How does a small helical protein grip a surface where greasy patches lie among polar and charged groups? It has to cover the hydrophobic side chains without leaving the polar ones short of partners. That is the problem posed by this site on LpqN, a lipoprotein from Mycobacteriaceae. The structures here are computed, so every effect on binding is a prediction, never a measurement.

Here is the target: MLMAARVALLLTASALTVSCTRYVDAVPVASQELLTAGAFTSEADCTPVDAPLTDIEPVDDGEPILRIPQPDGWDRYTEMDSDLFRFTMTSIDLASDNFAPTVVVTLESKSGKEDPTVVFESQRESLEIGFGATDLVVTEQLHCGLPAELIEYTTPPIGAVGALPARVLIAVMHTDDRTYAVTVTSQTDDPRNPQYESDTDQIIGGFQILPPEAG

And here is our starting minibinder: MFEKLREAIKKMSAEELEAIRRALTKILTNGSPFIFQKLPKGDEEAKEIIEEFKELIEEMPELIERLRK

The two are predicted to dock like this:
Amino acid sequence: MLMAARVALLLTASALTVSCTRYVDAVPVASQELLTAGAFTSEADCTPVDAPLTDIEPVDDGEPILRIPQPDGWDRYTEMDSDLFRFTMTSIDLASDNFAPTVVVTLESKSGKEDPTVVFESQRESLEIGFGATDLVVTEQLHCGLPAELIEYTTPPIGAVGALPARVLIAVMHTDDRTYAVTVTSQTDDPRNPQYESDTDQIIGGFQILPPEAG
Amino acid sequence: MFEKLREAIKKMSAEELEAIRRALTKILTNGSPFIFQKLPKGDEEAKEIIEEFKELIEEMPELIERLRK
């Protein structure tokens, strides 16, 4: 029986009504339209890694091309798949205390070309205020030539599971009149495992986000 | 609980709905792997709850765009 896990999920969801108090700051219009994400990116702008790349199947035409490094020992897990959750994989070999390290890929979009800084601010707030993450360390970077943030954080305790270290890569791409946000999230209960660190450095560092025609 | 959440969603602004959708997304992204790994095989109740959250999140973008027009 998984009553404790179900209760923890439901209690976490119930806290969401409190997190809606944030005020959205205005952003100057004139400078936003000059910031384009992904207009000129290509595979040469992505970081090569040794792990083989696995294609993440698109749901709709015109979406960014997504490829994920899949090191030995990381297995595809399809139980979470949906239009939002595009790819999940886990490493049983790196498991500790009944939790296998997990990588989850999401893809979200909206109409219009939203300023990447607004997207990143929303993502940071969703982590900190919405989810309850703590100890956020934000690194701004380019990823495949795209504006991106790498955020290290600590999860809140969830039921019997204590706080866990996690990382998320967030990258923003504009295609035509749409803004795409890709997230690649890794977490483990054994963060000091050198193989976990090496594997997830490849997975996150070598993750590919490319324009649909650059394929 | 979902009935109360769905009623509250109908009264929210586009910005509030987007904030809630993003928060739910982070909750499922970090929480669902633990739930799926700890479920006994064949426990469909917990899977149904996760599916209901996924459906709710996926319905929100259309509503948000409609509210912004």

The binder's second helix runs along the site, with the third alongside. Each design is built on, and compared with, the best so far, which I call the template.

## Design 1

Modeling suggests that with I20F, P33Y and P40Q, all in helix 2, the binder gains affinity. P33 lies against target M80, F99 and T102; the tyrosine keeps the last two and trades M80 for A100. Binder Q40 grazes target E79, while position 20 makes no steady contact either way. Replacing two prolines plausibly steadies the helix, but the pose shifts and we cannot divide the credit. This becomes the template.

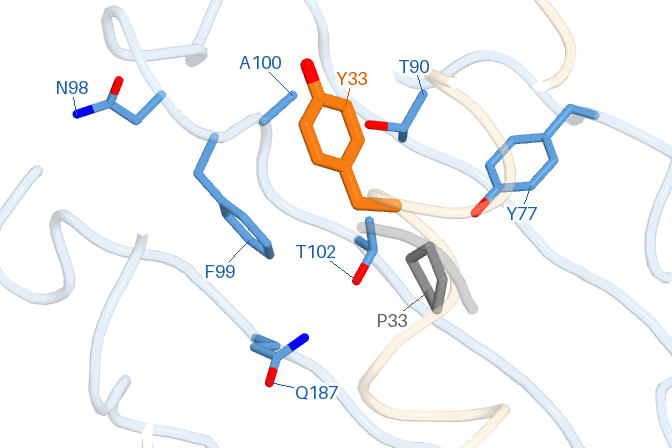
P33Y near target F99, A100 and T102, with the old side chain gray, the new one orange and target residues blue. The close-ups each come from a single predicted structure, whose polar contacts are dashed; the discussion ignores those that don't recur across predictions.

## Design 2

Put in R22I, I49A and K54L, and we predict a looser partner for the target. In helix 2, position 22 moves from target S122 to S126. In helix 3, A49 loses touch with target A4, and L54 reaches F85 but cannot make lysine's hydrogen bonds to the backbone of target E79 and D81. Losing polar groups may be the cost. The template stays.

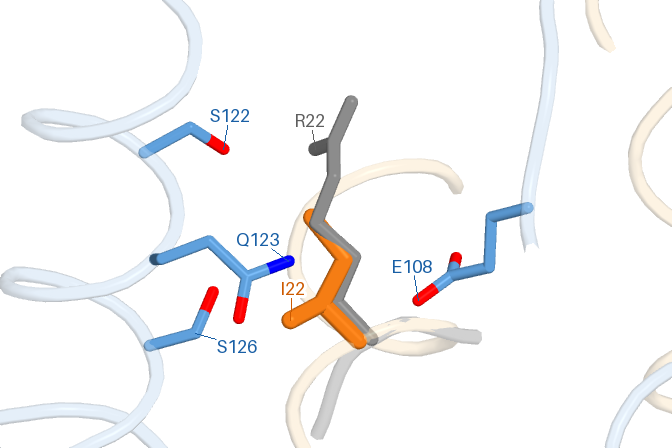
R22I near target E108, S122 and S126.

## Design 3

Per the model, R22Y, F34L and I35F move binding downward. Y22 also leaves target S122 for S126. Further along helix 2, F34 rests against target F99, I158 and V161, whereas leucine only brushes the last two. F35 loses isoleucine's contact with target M80. Thinner hydrophobic packing is a likely explanation, and we keep the template.

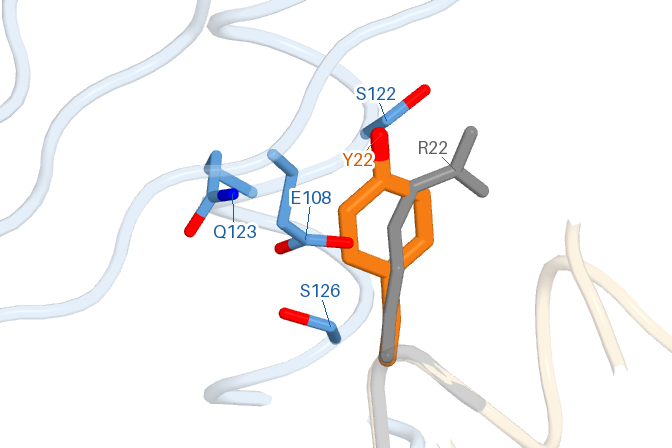
R22Y near target E108, S122 and S126.

## Design 4

My reading of the prediction is that T29I with I49Y weakens binding. T29, midway along helix 2, sits on target strand residues V104 and T185. Isoleucine adds target F85 and T106, but Y49 loses A4 and binder F34 slips off F99. Touching more at one spot need not help the whole, so neither mutation stays.

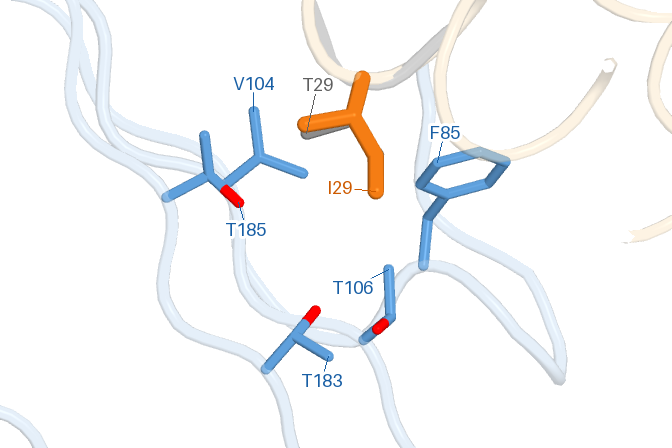
T29I among target F85, V104, T106 and T185.

## Design 5

Engineered into the template, N30A and L39K loosen predicted binding sharply. N30, in helix 2, nestles against target F131, Y153 and Q187 and hydrogen-bonds to Y153. Alanine keeps only F131 and a backbone bond to Q187. K39 loses leucine's contact with target E79, despite its complementary charge. I suspect the missing amide, though it is not tested alone. We discard both.

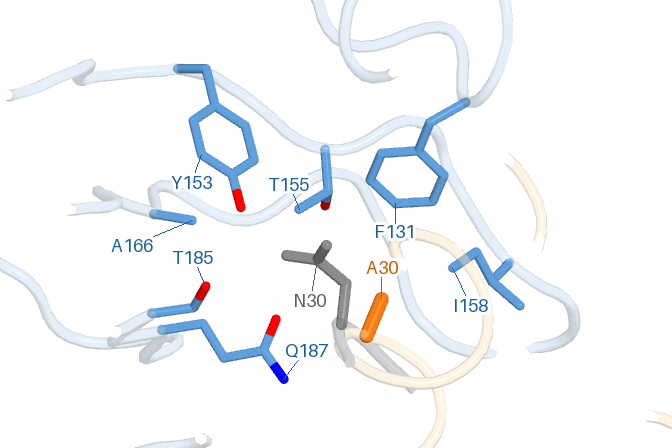
N30A near target F131, Y153 and Q187.

## Design 6

With F36L and I49A, modeling suggests a gain in affinity. Late in helix 2, F36 touches target Y77; leucine touches both Y77 and M80, perhaps because a branched chain fits there better than a ring. Binder Q40 also settles onto Y77. A49 again gives up target A4, so that contact looks dispensable. This is our new template.

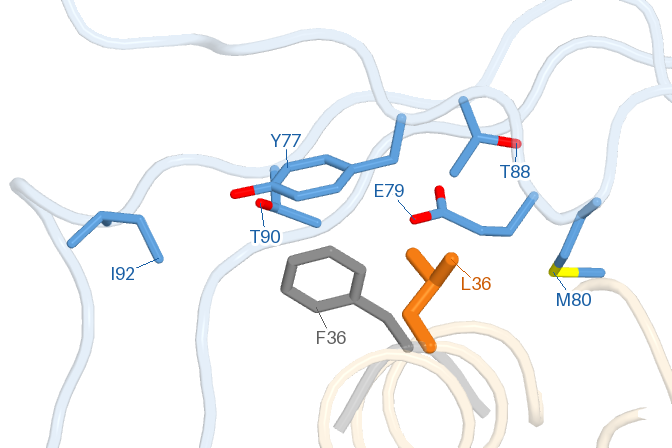
F36L near target Y77, E79 and M80.

## Design 7

If we introduce E18W, N30Y and I35F, the target is expected to find a looser partner. W18, early in helix 2, replaces a salt bridge to target K110 with simple packing. Y30 trades target Y153 for the loop around I158, bonding to its backbone, and F35 again loses M80. The pose shifts, and the new contacts apparently fail to repay the losses. The template stands.

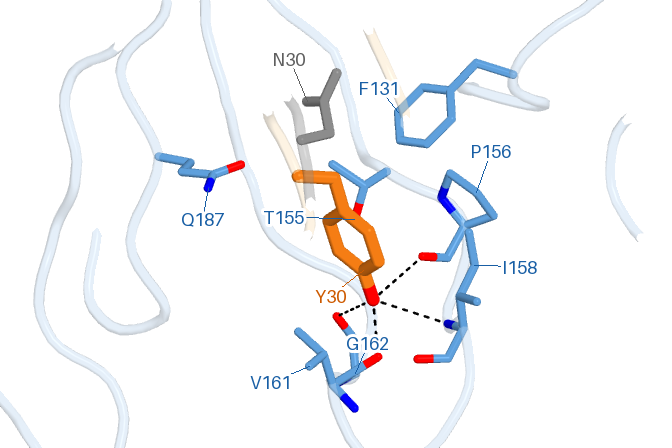
N30Y near target F131, P156, I158 and G162.

## Design 8

After Y33R and F34Y, modeled binding moves downward. R33 keeps target F99, loses A100, and reaches L164 and Q187, hydrogen-bonding to the latter. Y34 leaves F99 and merely skims the target's I158–V161 loop as the pose shifts. Added polarity may suit this hydrophobic patch poorly. We carry neither forward.

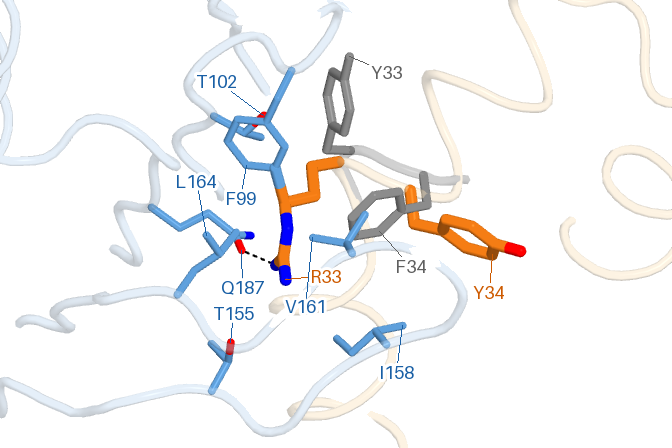
Y33R and F34Y near target F99, V161, L164 and Q187.

## Design 9

The prediction for N30G, I35S and E51L is much weaker binding. G30 retains only the backbone bond to target Q187, losing F131 and Y153. S35 loses target M80, while L51 in helix 3, previously a glutamate with no steady contact, just grazes E79. The pose shifts, and glycine may also destabilize the helix. The template is unchanged.

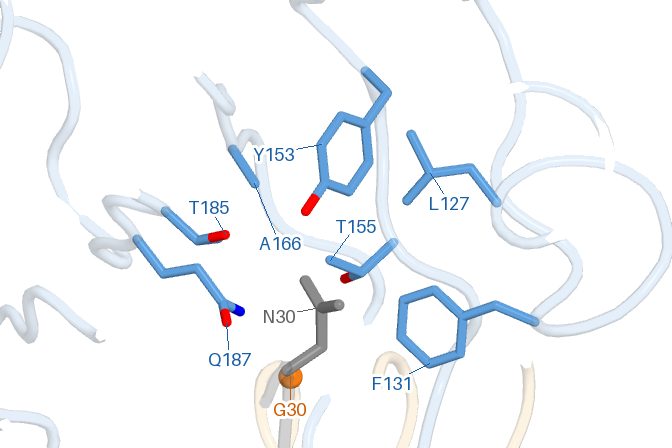
N30G near target F131, Y153 and Q187.

## Design 10

Built into the template, T29A, Y33F and Q40L greatly loosen computed binding. Alanine scarcely reaches target V104 and T185, where threonine sits snugly. In a shifted pose, F33 keeps target F99 but exchanges A100 for V161 and Q187, and L40 leaves Y77 for I92. An underfilled position 29 is one possible cause. We drop all three.

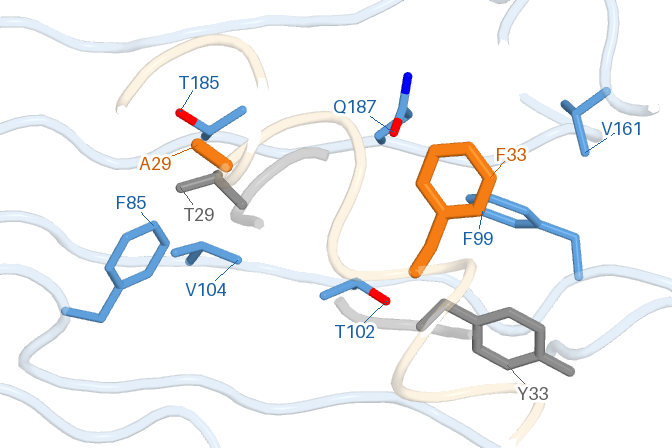
Y33F and T29A near target F99, V104, T185 and Q187.

## Design 11

Modeling suggests that with N30S and F34M the binder roughly retains its affinity. Serine loses target Y153 but keeps F131 and adds a side-chain hydrogen bond to Q187. M34 swaps target F99 and V161 for I158, and the pose shifts. A small polar residue seems able to stand in at position 30. With no clear gain, the template stays.

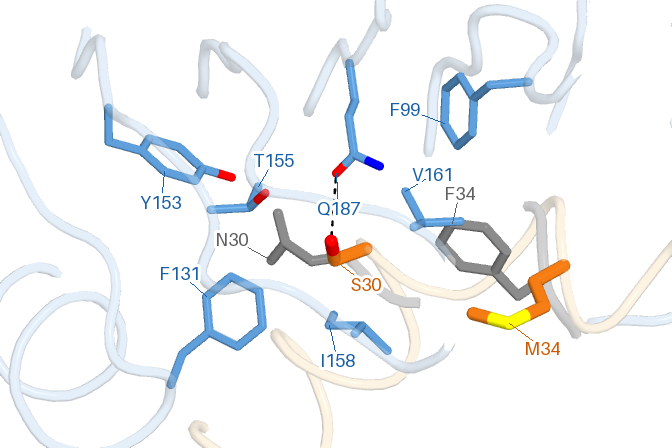
N30S and F34M near target F99, F131, I158 and Q187.

## Design 12

Introduce N30T, I50F and I57T, and the target is predicted to find an essentially unchanged partner. T30 loses the bond to target Y153 but lies against F131, T155 and I158, so that bond appears replaceable. In helix 3, F50 gains target M80, and position 57 keeps L84. Gains and losses may cancel in the shifted pose, and we keep the template.

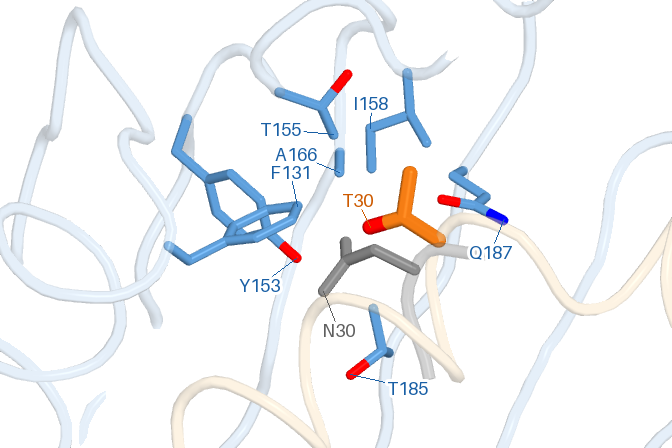
N30T near target F131, Y153, T155 and I158.

## Design 13

Per the model, E16V, L36F and Q40V send binding downward. Position 16, in helix 2, has no steady contact before or after. Restoring F36 trades target M80 for E79, and V40 loses Y77. That agrees with a preference for leucine at 36, though other mutations accompany both comparisons. The template holds.

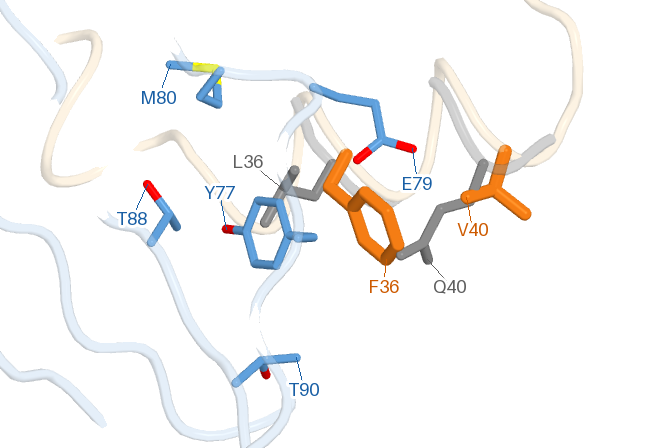
L36F and Q40V near target Y77, E79 and M80.

## Design 14

I read the prediction for K26Q, I27Y and I50Y as stronger binding. In helix 2, Q26 preserves lysine's packing on target S126, L127 and F131 and its hydrogen bond to Q123, then adds a bond to S126. Y27 keeps target F131 and gains T12. From helix 3, Y50 rests on target M80 and bonds to its backbone, which isoleucine cannot do. The pose shifts and binder K54 loses its bonds to the target backbone, but pairing packing with hydrogen bonding seems to outweigh that. We adopt all three.

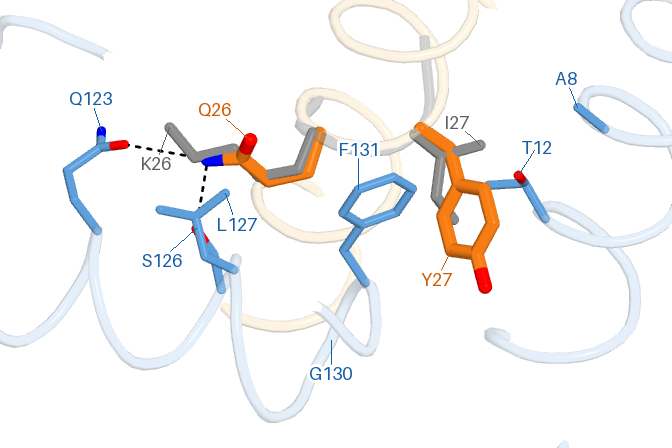
K26Q and I27Y near target T12, Q123, S126 and F131, with the old binder overlaid on the new pose.

## Design 15

Added to the template, F20Q, K38R and E58D loosen predicted binding. In this template, binder F20 leans on target L16 and K38 on L2; both replacements lose those contacts. In helix 3, D58 stops packing on target D83 yet remains near its negative charge. Lost packing without electrostatic relief could explain the result. We keep the template.

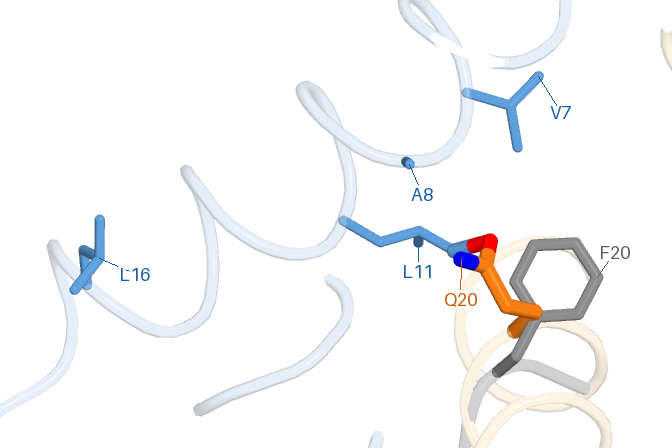
F20Q near target A8, L11 and L16.

## What this target wants

The best overall is design 14, carrying I20F, K26Q, I27Y, P33Y, F36L, P40Q, I49A and I50Y. It has a confidently modeled interface and is predicted to bind far better than the start.

Its sequence is: MFEKLREAIKKMSAEELEAFRRALTQYLTNGSYFILQKLQKGDEEAKEAYEEFKELIEEMPELIERLRK

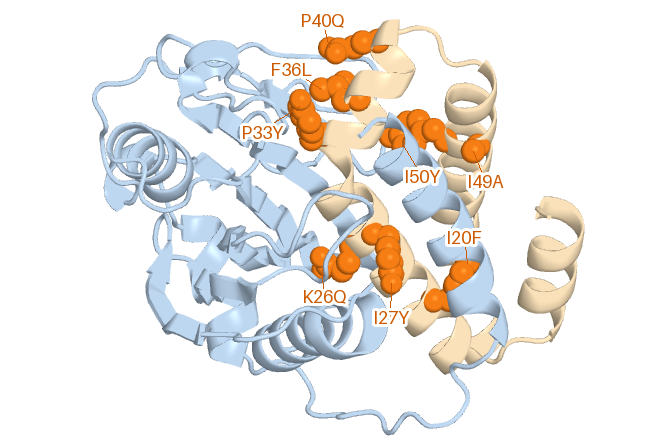
The final complex, with the target pale blue, the binder pale orange and side chains that differ from the start as orange spheres.

Because mutations always come in groups, these preferences are inferences. The predictions favor an interface carried by binder helix 2. At its center they favor Q26 against the target's Q123–F131 helix, threonine at 29, and a compact polar residue at 30: asparagine, with serine or threonine apparently tolerated. Around that center, they favor aromatic Y27 on target F131, Y33 and F34 on F99, and F20 on L16. The target's Y77–M80 stretch suits binder I35, L36 and Q40, with Y50 reaching across from helix 3. At the edge, binder E18 pairs with target K110, and R21 and R22 with E108.

The predictions argue against stripping position 30 to alanine or glycine, or enlarging it to tyrosine. They also discourage alanine or isoleucine at 29, arginine at 33, phenylalanine at 35, and trading the charges at 18 and 22 for hydrophobic bulk.